# Shaping a minibinder for the toxin RelE

A lone tryptophan, on a strand among helices and loops, marks this site on the addiction module toxin RelE from Acidobacteriota. The binder is a 63-residue helical protein. Every structure and binding effect here comes from computation, not experiment.

Target: MPPPLKPVIWLGDSLRELKTFPAAVQDEMGFAIYLAQCRQKHVSAKPLKGLGAGVLEVVSDHRAGTFRAVYTVRFADRVYVLHAFQKKSETGVATPKADIDLIAQRLKQAAALNAQKG

Starting binder: NELEELYETLKMKLPQYPDVYDDEDMIKLEKAYEKAKKEGDLKKAQKIVQKMGLKLYKKVRLF

The two are predicted to dock like this:
């Protein structure tokens, strides 16, 4: 029997922000997160360095801009969506420091929430 | 073999969504995947699986 889908926990305003993206971007990011719920990996999802194992970033390029979503796969029974944002082109390919700091903060929150689950 | 696992996962989910499962375009994608995989064209097979997955996801939609 296939294992049940991992529940998704949306931290902070990550869901609200993701819902502001173009519809095609929302579908692509939702698909990546859905695959994580199925214990599979989207082909475009890559490890986000510097935050330990099991933190993935998916990048969606659209004519309206470049969009990113960051979520966890390190927890056995839950997927935590940490951050969703549009990257401004002037900072190159690297994730801006402010977004990295927010992701790190929410990763700590995810770990705390995960430790409290019954 | 990550690609085969993804394809089989999608195939297990599809019957839950009859509108997508019986869709003529989805049936063509399944046949194209099998052909691309038989021919060893893994890049094409990967693109086809992604199209299949996205078509299925539009019926799931987390949000």
């Amino acid at each position: 029997m296939p294992p049940p889908l991992k529940p998704v926990i949306w931290l902070g305003d990550s869901l609200r922000e993701l819902k502001t993206f173009p519809a095609a971007v929302q579908d692509e990011m939702g698909f990546a997160i859905y695959l994580a719920q199925c214990r599979q990996k989207h082909v475009s999802a890559k490890p986000l360095k510097g935050l330990g194992a099991g933190v993935l970033e998916v990048v969606s390029d659209h004519r309206a801009g470049t969009f990113r979503a960051v979520y966890t796969v390190r927890f056995a029974d839950r997927v935590y969506v940490l951050h969703a944002f549009q990257k401004k082109s002037e900072t190159g390919v690297a994730t801006p420091k402010a977004d990295i700091d927010l992701i790190a903060q929410r990763l700590k929150q995810a770990a705390a929430l995960n430790a409290q689950k019954g | 073999n990550e690609l085969e696992e993804l394809y089989e996962t999608l195939k297990m989910k599809l019957p839950q969504y009859p509108d997508v499962y019986d869709d003529e375009d989805m049936i063509k994608l399944e046949k194209a995947y099998e052909k691309a995989k038989k021919e060893g064209d893994l890049k094409k097979a990967q693109k086809i699986v992604q199209k299949m997955g996205l078509k299925l996801y539009k019926k799931v939609r987390l949000f």

Each candidate carries swaps in the binder and is compared with the current lead, initially the starting design.

## The tail and helix 4

Problem: Binder Lys13 grazes target Leu5, Tyr34 and Cys38, while Phe63 rests on target Trp10, Leu15, Leu18, Gln26 and Gly30. Do K13I and F63E improve affinity?

Solution: No, predicted affinity is poorer, with no reliable pose. A charge may suit this greasy patch badly, though either swap could be responsible.

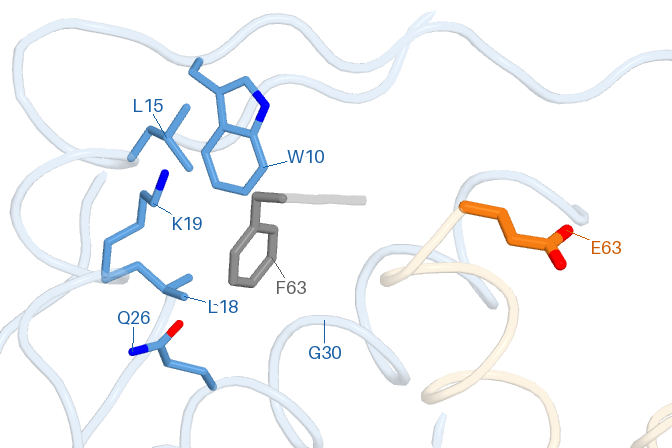
F63E overlaid on the earlier pose near target Trp10, Leu15 and Leu18, with the old side chain gray, the new orange and target residues blue. Only one of the repeated predictions is pictured each time, with dashes for its possible hydrogen bonds; a bond that most other predictions lack is treated as absent in the text.

Problem: Binder Tyr57 covers target Asp27, Gly30, Phe31 and Tyr34, Lys58 brushes Asp27, and Phe63 occupies the Trp10 patch. With Y57F, K58I and F63D, would binding strengthen?

Solution: No, it is predicted to weaken greatly, and placement becomes uncertain. An acid again replaces Phe63, but its effect cannot be separated from the others.

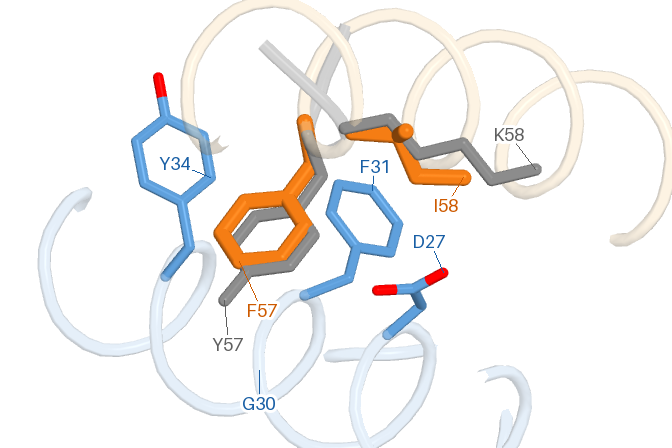
Y57F and K58I beside target Asp27, Phe31 and Tyr34.

## The target's loops

Problem: Binder Lys13 skims target Leu5, Tyr34 and Cys38, and Gln50 meets target Val43. True or false: the K13Y, Q50Y candidate binds about as well as the current lead?

Solution: False; it is predicted to bind better and becomes the lead. Tyr13 lies against target Pro2, Pro3, Leu5 and Cys38, and Tyr50 against Phe31, His42 and Val43. They hydrogen-bond to the backbones of Pro3 and Val43, respectively. Tyrosine probably suits loops offering both nonpolar surface and exposed backbone. Binder Lys58 also gains a salt bridge to target Asp27, while the tail loses some contacts.

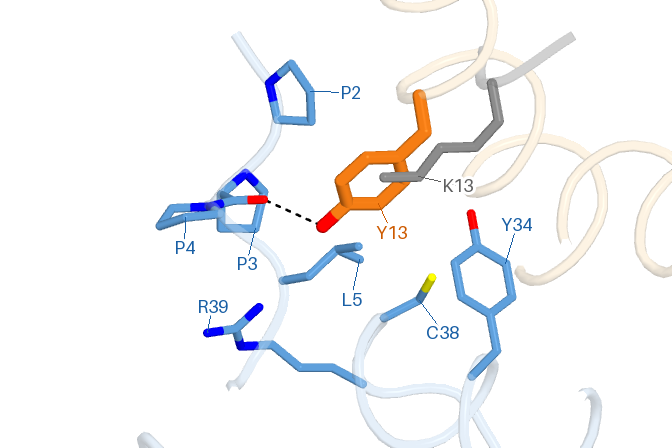
K13Y beside target Pro2, Pro3, Leu5 and Cys38.

Problem: Binder Tyr50 spans target Phe31, His42 and Val43. Does reverting it with Y50Q improve affinity?

Solution: No, modelled affinity falls. Glutamine touches only Val43 and lacks the backbone hydrogen bond, so Tyr50 appears to contribute in its own right.

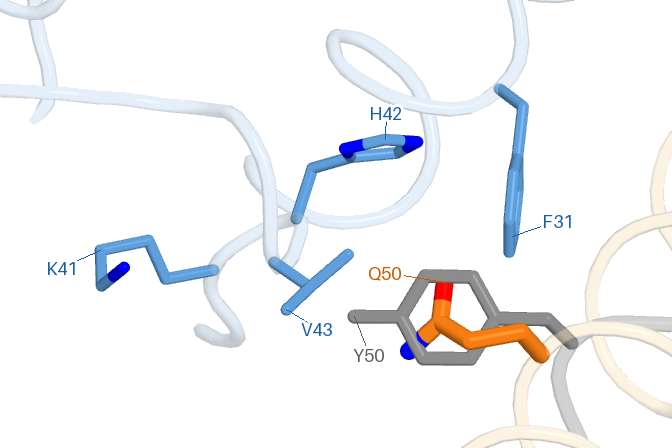
Y50Q near target Phe31, His42 and Val43.

## Helix 1 and its neighbors

Problem: Binder Leu10, Tyr21 and Val49 make no lasting target contact. With L10F, Y21E and V49A, would binding strengthen?

Solution: Yes, it is predicted to, and this candidate takes the lead. Phe10 reaches target Phe31 and Leu35, while Glu21 and Ala49 stay out of contact. The added nonpolar packing is a plausible cause, though untested alone.

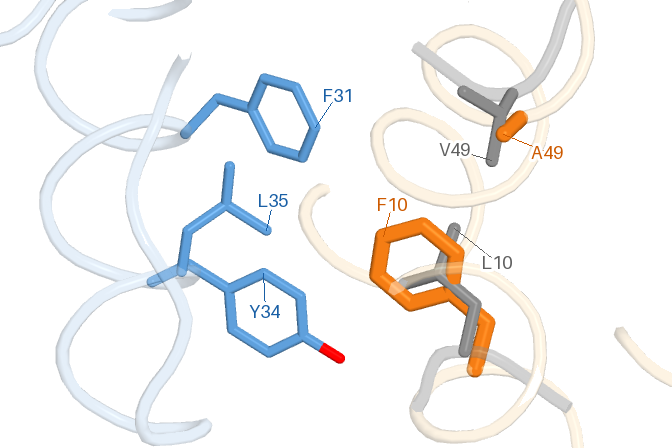
L10F and V49A near target Phe31, Tyr34 and Leu35.

Problem: Binder Thr9 touches and hydrogen-bonds to target Gln40. True or false: T9N leaves binding about equal?

Solution: False; predicted binding is far worse. Asparagine keeps the contact but loses the hydrogen bond, suggesting that the hydroxyl's exact placement matters.

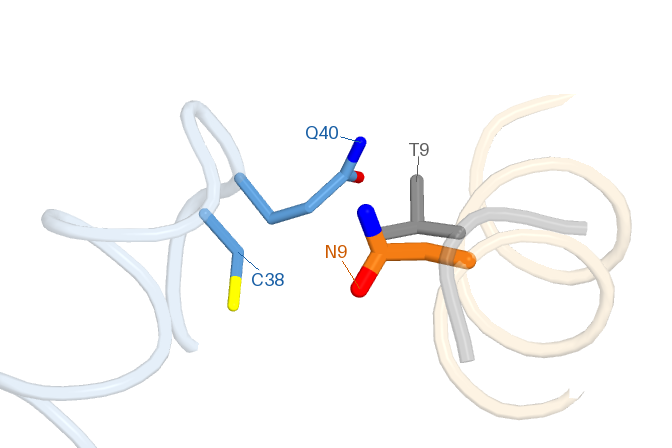
T9N beside target Cys38 and Gln40.

## Along helix 4

Problem: Binder Tyr57 lies across target Gly30, Phe31 and Tyr34. Does Y57R improve affinity?

Solution: No, computed affinity is much poorer, with no dependable pose. Glycine leaves room on a helix for a flat ring, which flexible, charged arginine probably replaces badly.

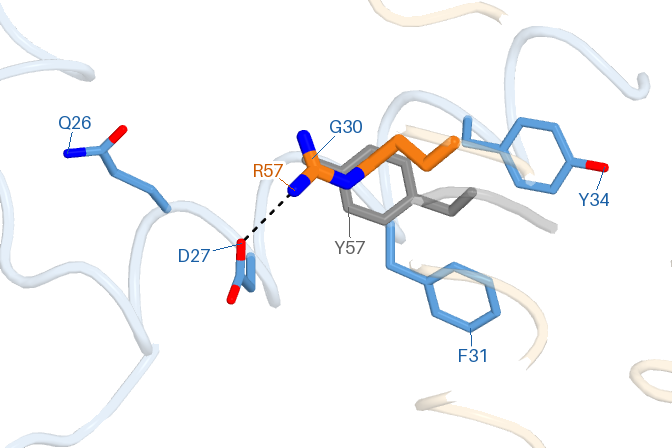
Y57R against target Gly30, Phe31 and Tyr34.

Problem: Binder Gln46 only grazes target Val43. With Q46A, would binding strengthen?

Solution: No, it is expected to weaken sharply. Alanine makes no steady contact, and binder Tyr50 loses both its packing and its hydrogen bond with Val43. Gln46 may help hold that arrangement together.

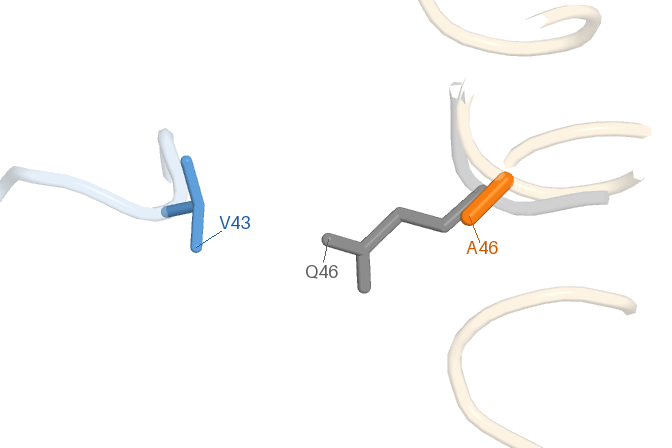
Q46A near target Val43.

## The target's N-terminus, Asp27 and Gln40

Problem: Binder Gln16 brushes target Pro2, and Arg61 forms a salt bridge with target Asp27. True or false: Q16Y with R61K leaves binding about equal?

Solution: False; predicted binding is worse. Tyr16 settles on target Met1 and Pro2, and binder Met12 reaches Pro3, but Lys61 loses steady contact. The lost bridge may outweigh the added packing.

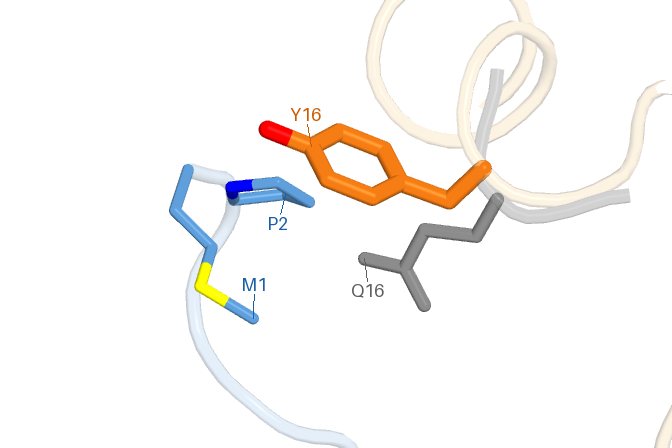
Q16Y beside target Met1 and Pro2.

Problem: Binder Thr9 hydrogen-bonds to target Gln40, Met12 touches Pro2, and Lys58 pairs with Asp27. Do T9N, M12I and K58R improve affinity?

Solution: No, modelled affinity drops steeply and the pose is uncertain. T9N is costly alone, so little can be concluded about its companions.

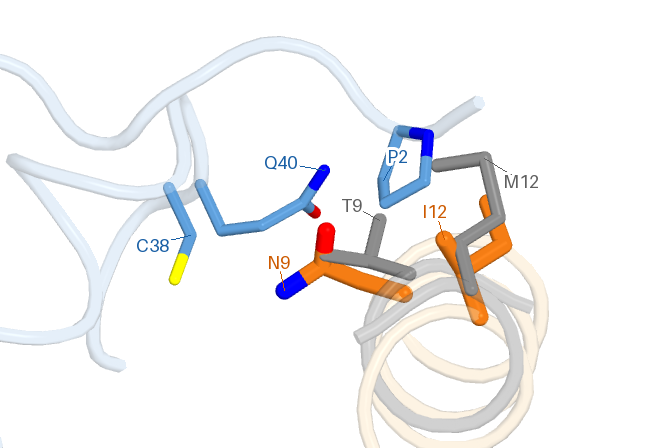
T9N and M12I near target Pro2, Cys38 and Gln40.

Problem: Binder Leu6 rests against target Gln40. With L6K, would binding strengthen?

Solution: No, it is predicted to weaken greatly, with no trustworthy pose. Lysine may disrupt nonpolar packing or be repelled by nearby target Lys41.

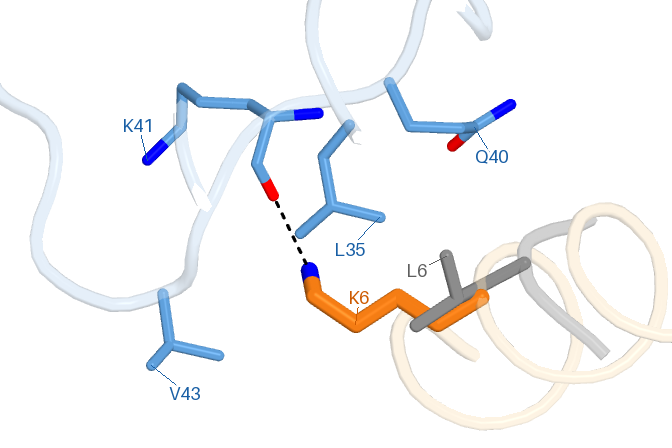
L6K near target Leu35, Gln40 and Lys41.

## Around Tyr34 and the flanking loops

Problem: Binder Leu56 leans on target Tyr34. True or false: L56W leaves binding about equal?

Solution: False; computed binding is far worse. Tryptophan still touches Tyr34, but binder Val60 leaves that residue and Leu6 leaves target Gln40. Although binder Leu54 and Lys58 gain packing against target Asp27, the bulky ring probably shifts the binder unfavorably.

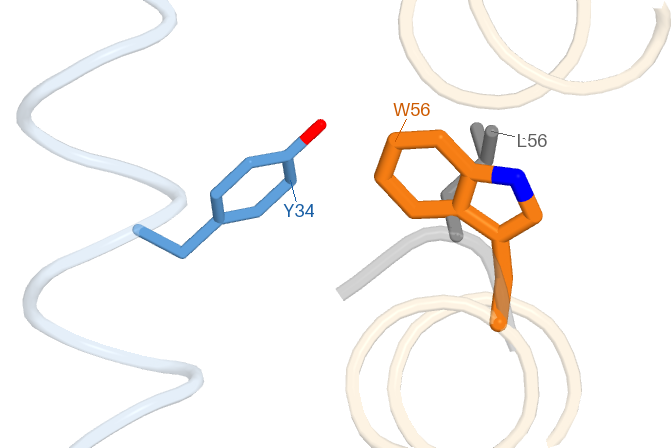
L56W beside target Tyr34.

Problem: Binder Glu2 has no stable target contact. Does E2Y improve affinity?

Solution: No, predicted affinity is poorer. Tyr2 hydrogen-bonds to the backbone of target Lys41, and binder Met12 reaches Pro3. However, binder Tyr50 gives up its hold on target Val43 for a hydrogen bond to His42, apparently a poor exchange.

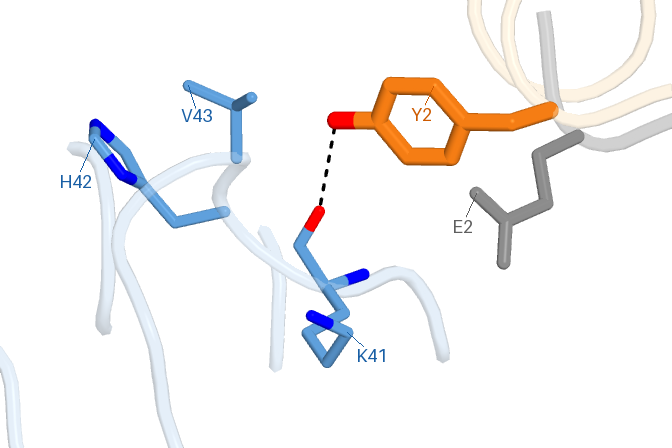
E2Y near target Lys41, His42 and Val43.

Problem: Binder Glu2 makes no steady contact, Gln16 skims target Pro2, and Tyr13 touches Pro2, Leu5 and Cys38 while bonding to Pro3's backbone. With E2T, Y13V and Q16S, would binding strengthen?

Solution: No, it is expected to weaken greatly, and no reliable pose emerges. Losing Tyr13's reach and hydroxyl is the likeliest cause, though not an isolated one.

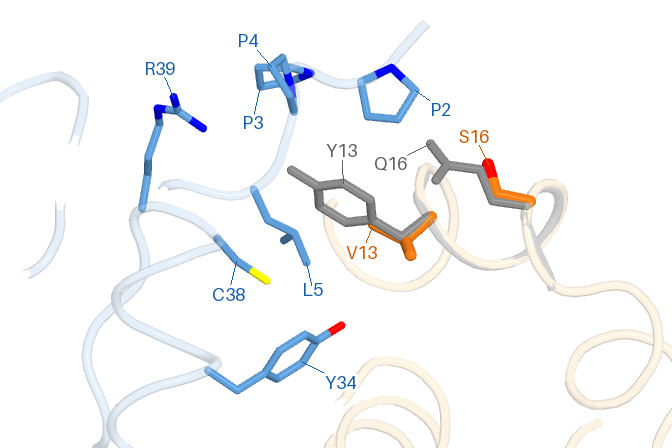
Y13V and Q16S overlaid on the earlier pose near target Pro2, Pro3, Leu5 and Cys38.

## Around Phe31

Problem: Binder Leu54 sits against target Phe31. True or false: L54F leaves binding about equal?

Solution: False; predicted binding is far better, making this the current lead. Phe54 covers target Asp27 as well as Phe31, and binder Tyr57 gains a hydrogen bond to Asp27. The broader ring probably fills this space more snugly.

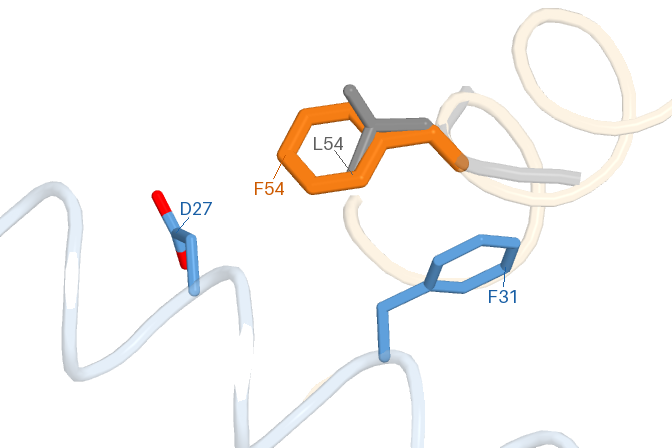
L54F beside target Asp27 and Phe31.

Problem: Binder Tyr13 holds the target's N-terminal loop and Cys38, Phe54 covers Asp27 and Phe31, and Leu56 touches Tyr34. Do Y13R, F54M and L56I improve affinity?

Solution: No, modelled affinity is poorer. All three keep their contacts, but Arg13 brings positive charge close to target Arg39. Binder Tyr57 and Arg61 lose hydrogen bonds to target Asp27 and Gln26, respectively, though binder Phe10 and Phe63 gain some packing. Repulsion and the lost bonds may both contribute.

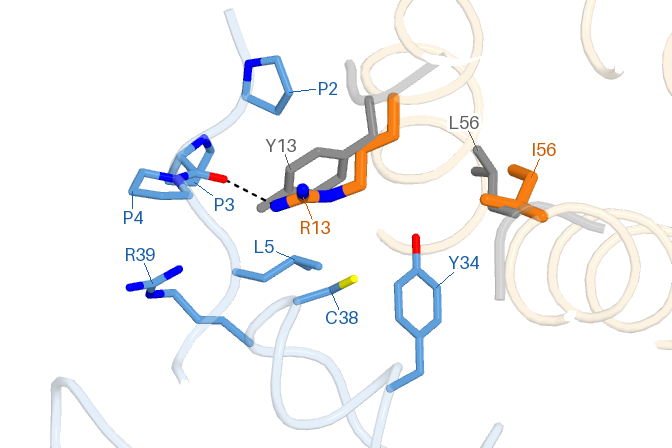
Y13R and L56I near target Pro3, Tyr34, Cys38 and Arg39.

## What the target wants

The best design carries L10F, K13Y, Y21E, V49A, Q50Y and L54F. It has a confidently modelled interface and is predicted to bind far better than the start.

Final binder: NELEELYETFKMYLPQYPDVEDDEDMIKLEKAYEKAKKEGDLKKAQKIAYKMGFKLYKKVRLF

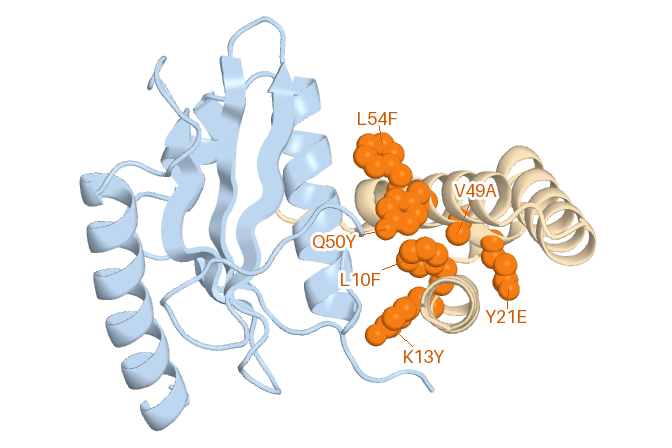
The final complex, with the target pale blue, the binder pale orange and side chains changed from the start as orange spheres.

The predictions favor aromatic binder residues along the target's helix: Phe54 on Phe31, Tyr57 across Gly30 and Tyr34, and probably Phe10 on Leu35. Phe63 covers the target's Trp10 patch. At the loops, they favor tyrosines that both pack and bond to backbone, at binder position 50 and probably 13.

They also favor keeping binder Leu6 and Thr9 beside target Gln40, Gln46 near Val43, a modestly sized Leu56 on Tyr34, and Lys58 and Arg61 paired with Asp27.

They argue against positive charge at binder positions 6 and 57, tryptophan at 56, and new contacts that pull Tyr50 off target Val43. Acids at 63 and arginine at 13 also look unfavorable, though these appear only alongside other swaps.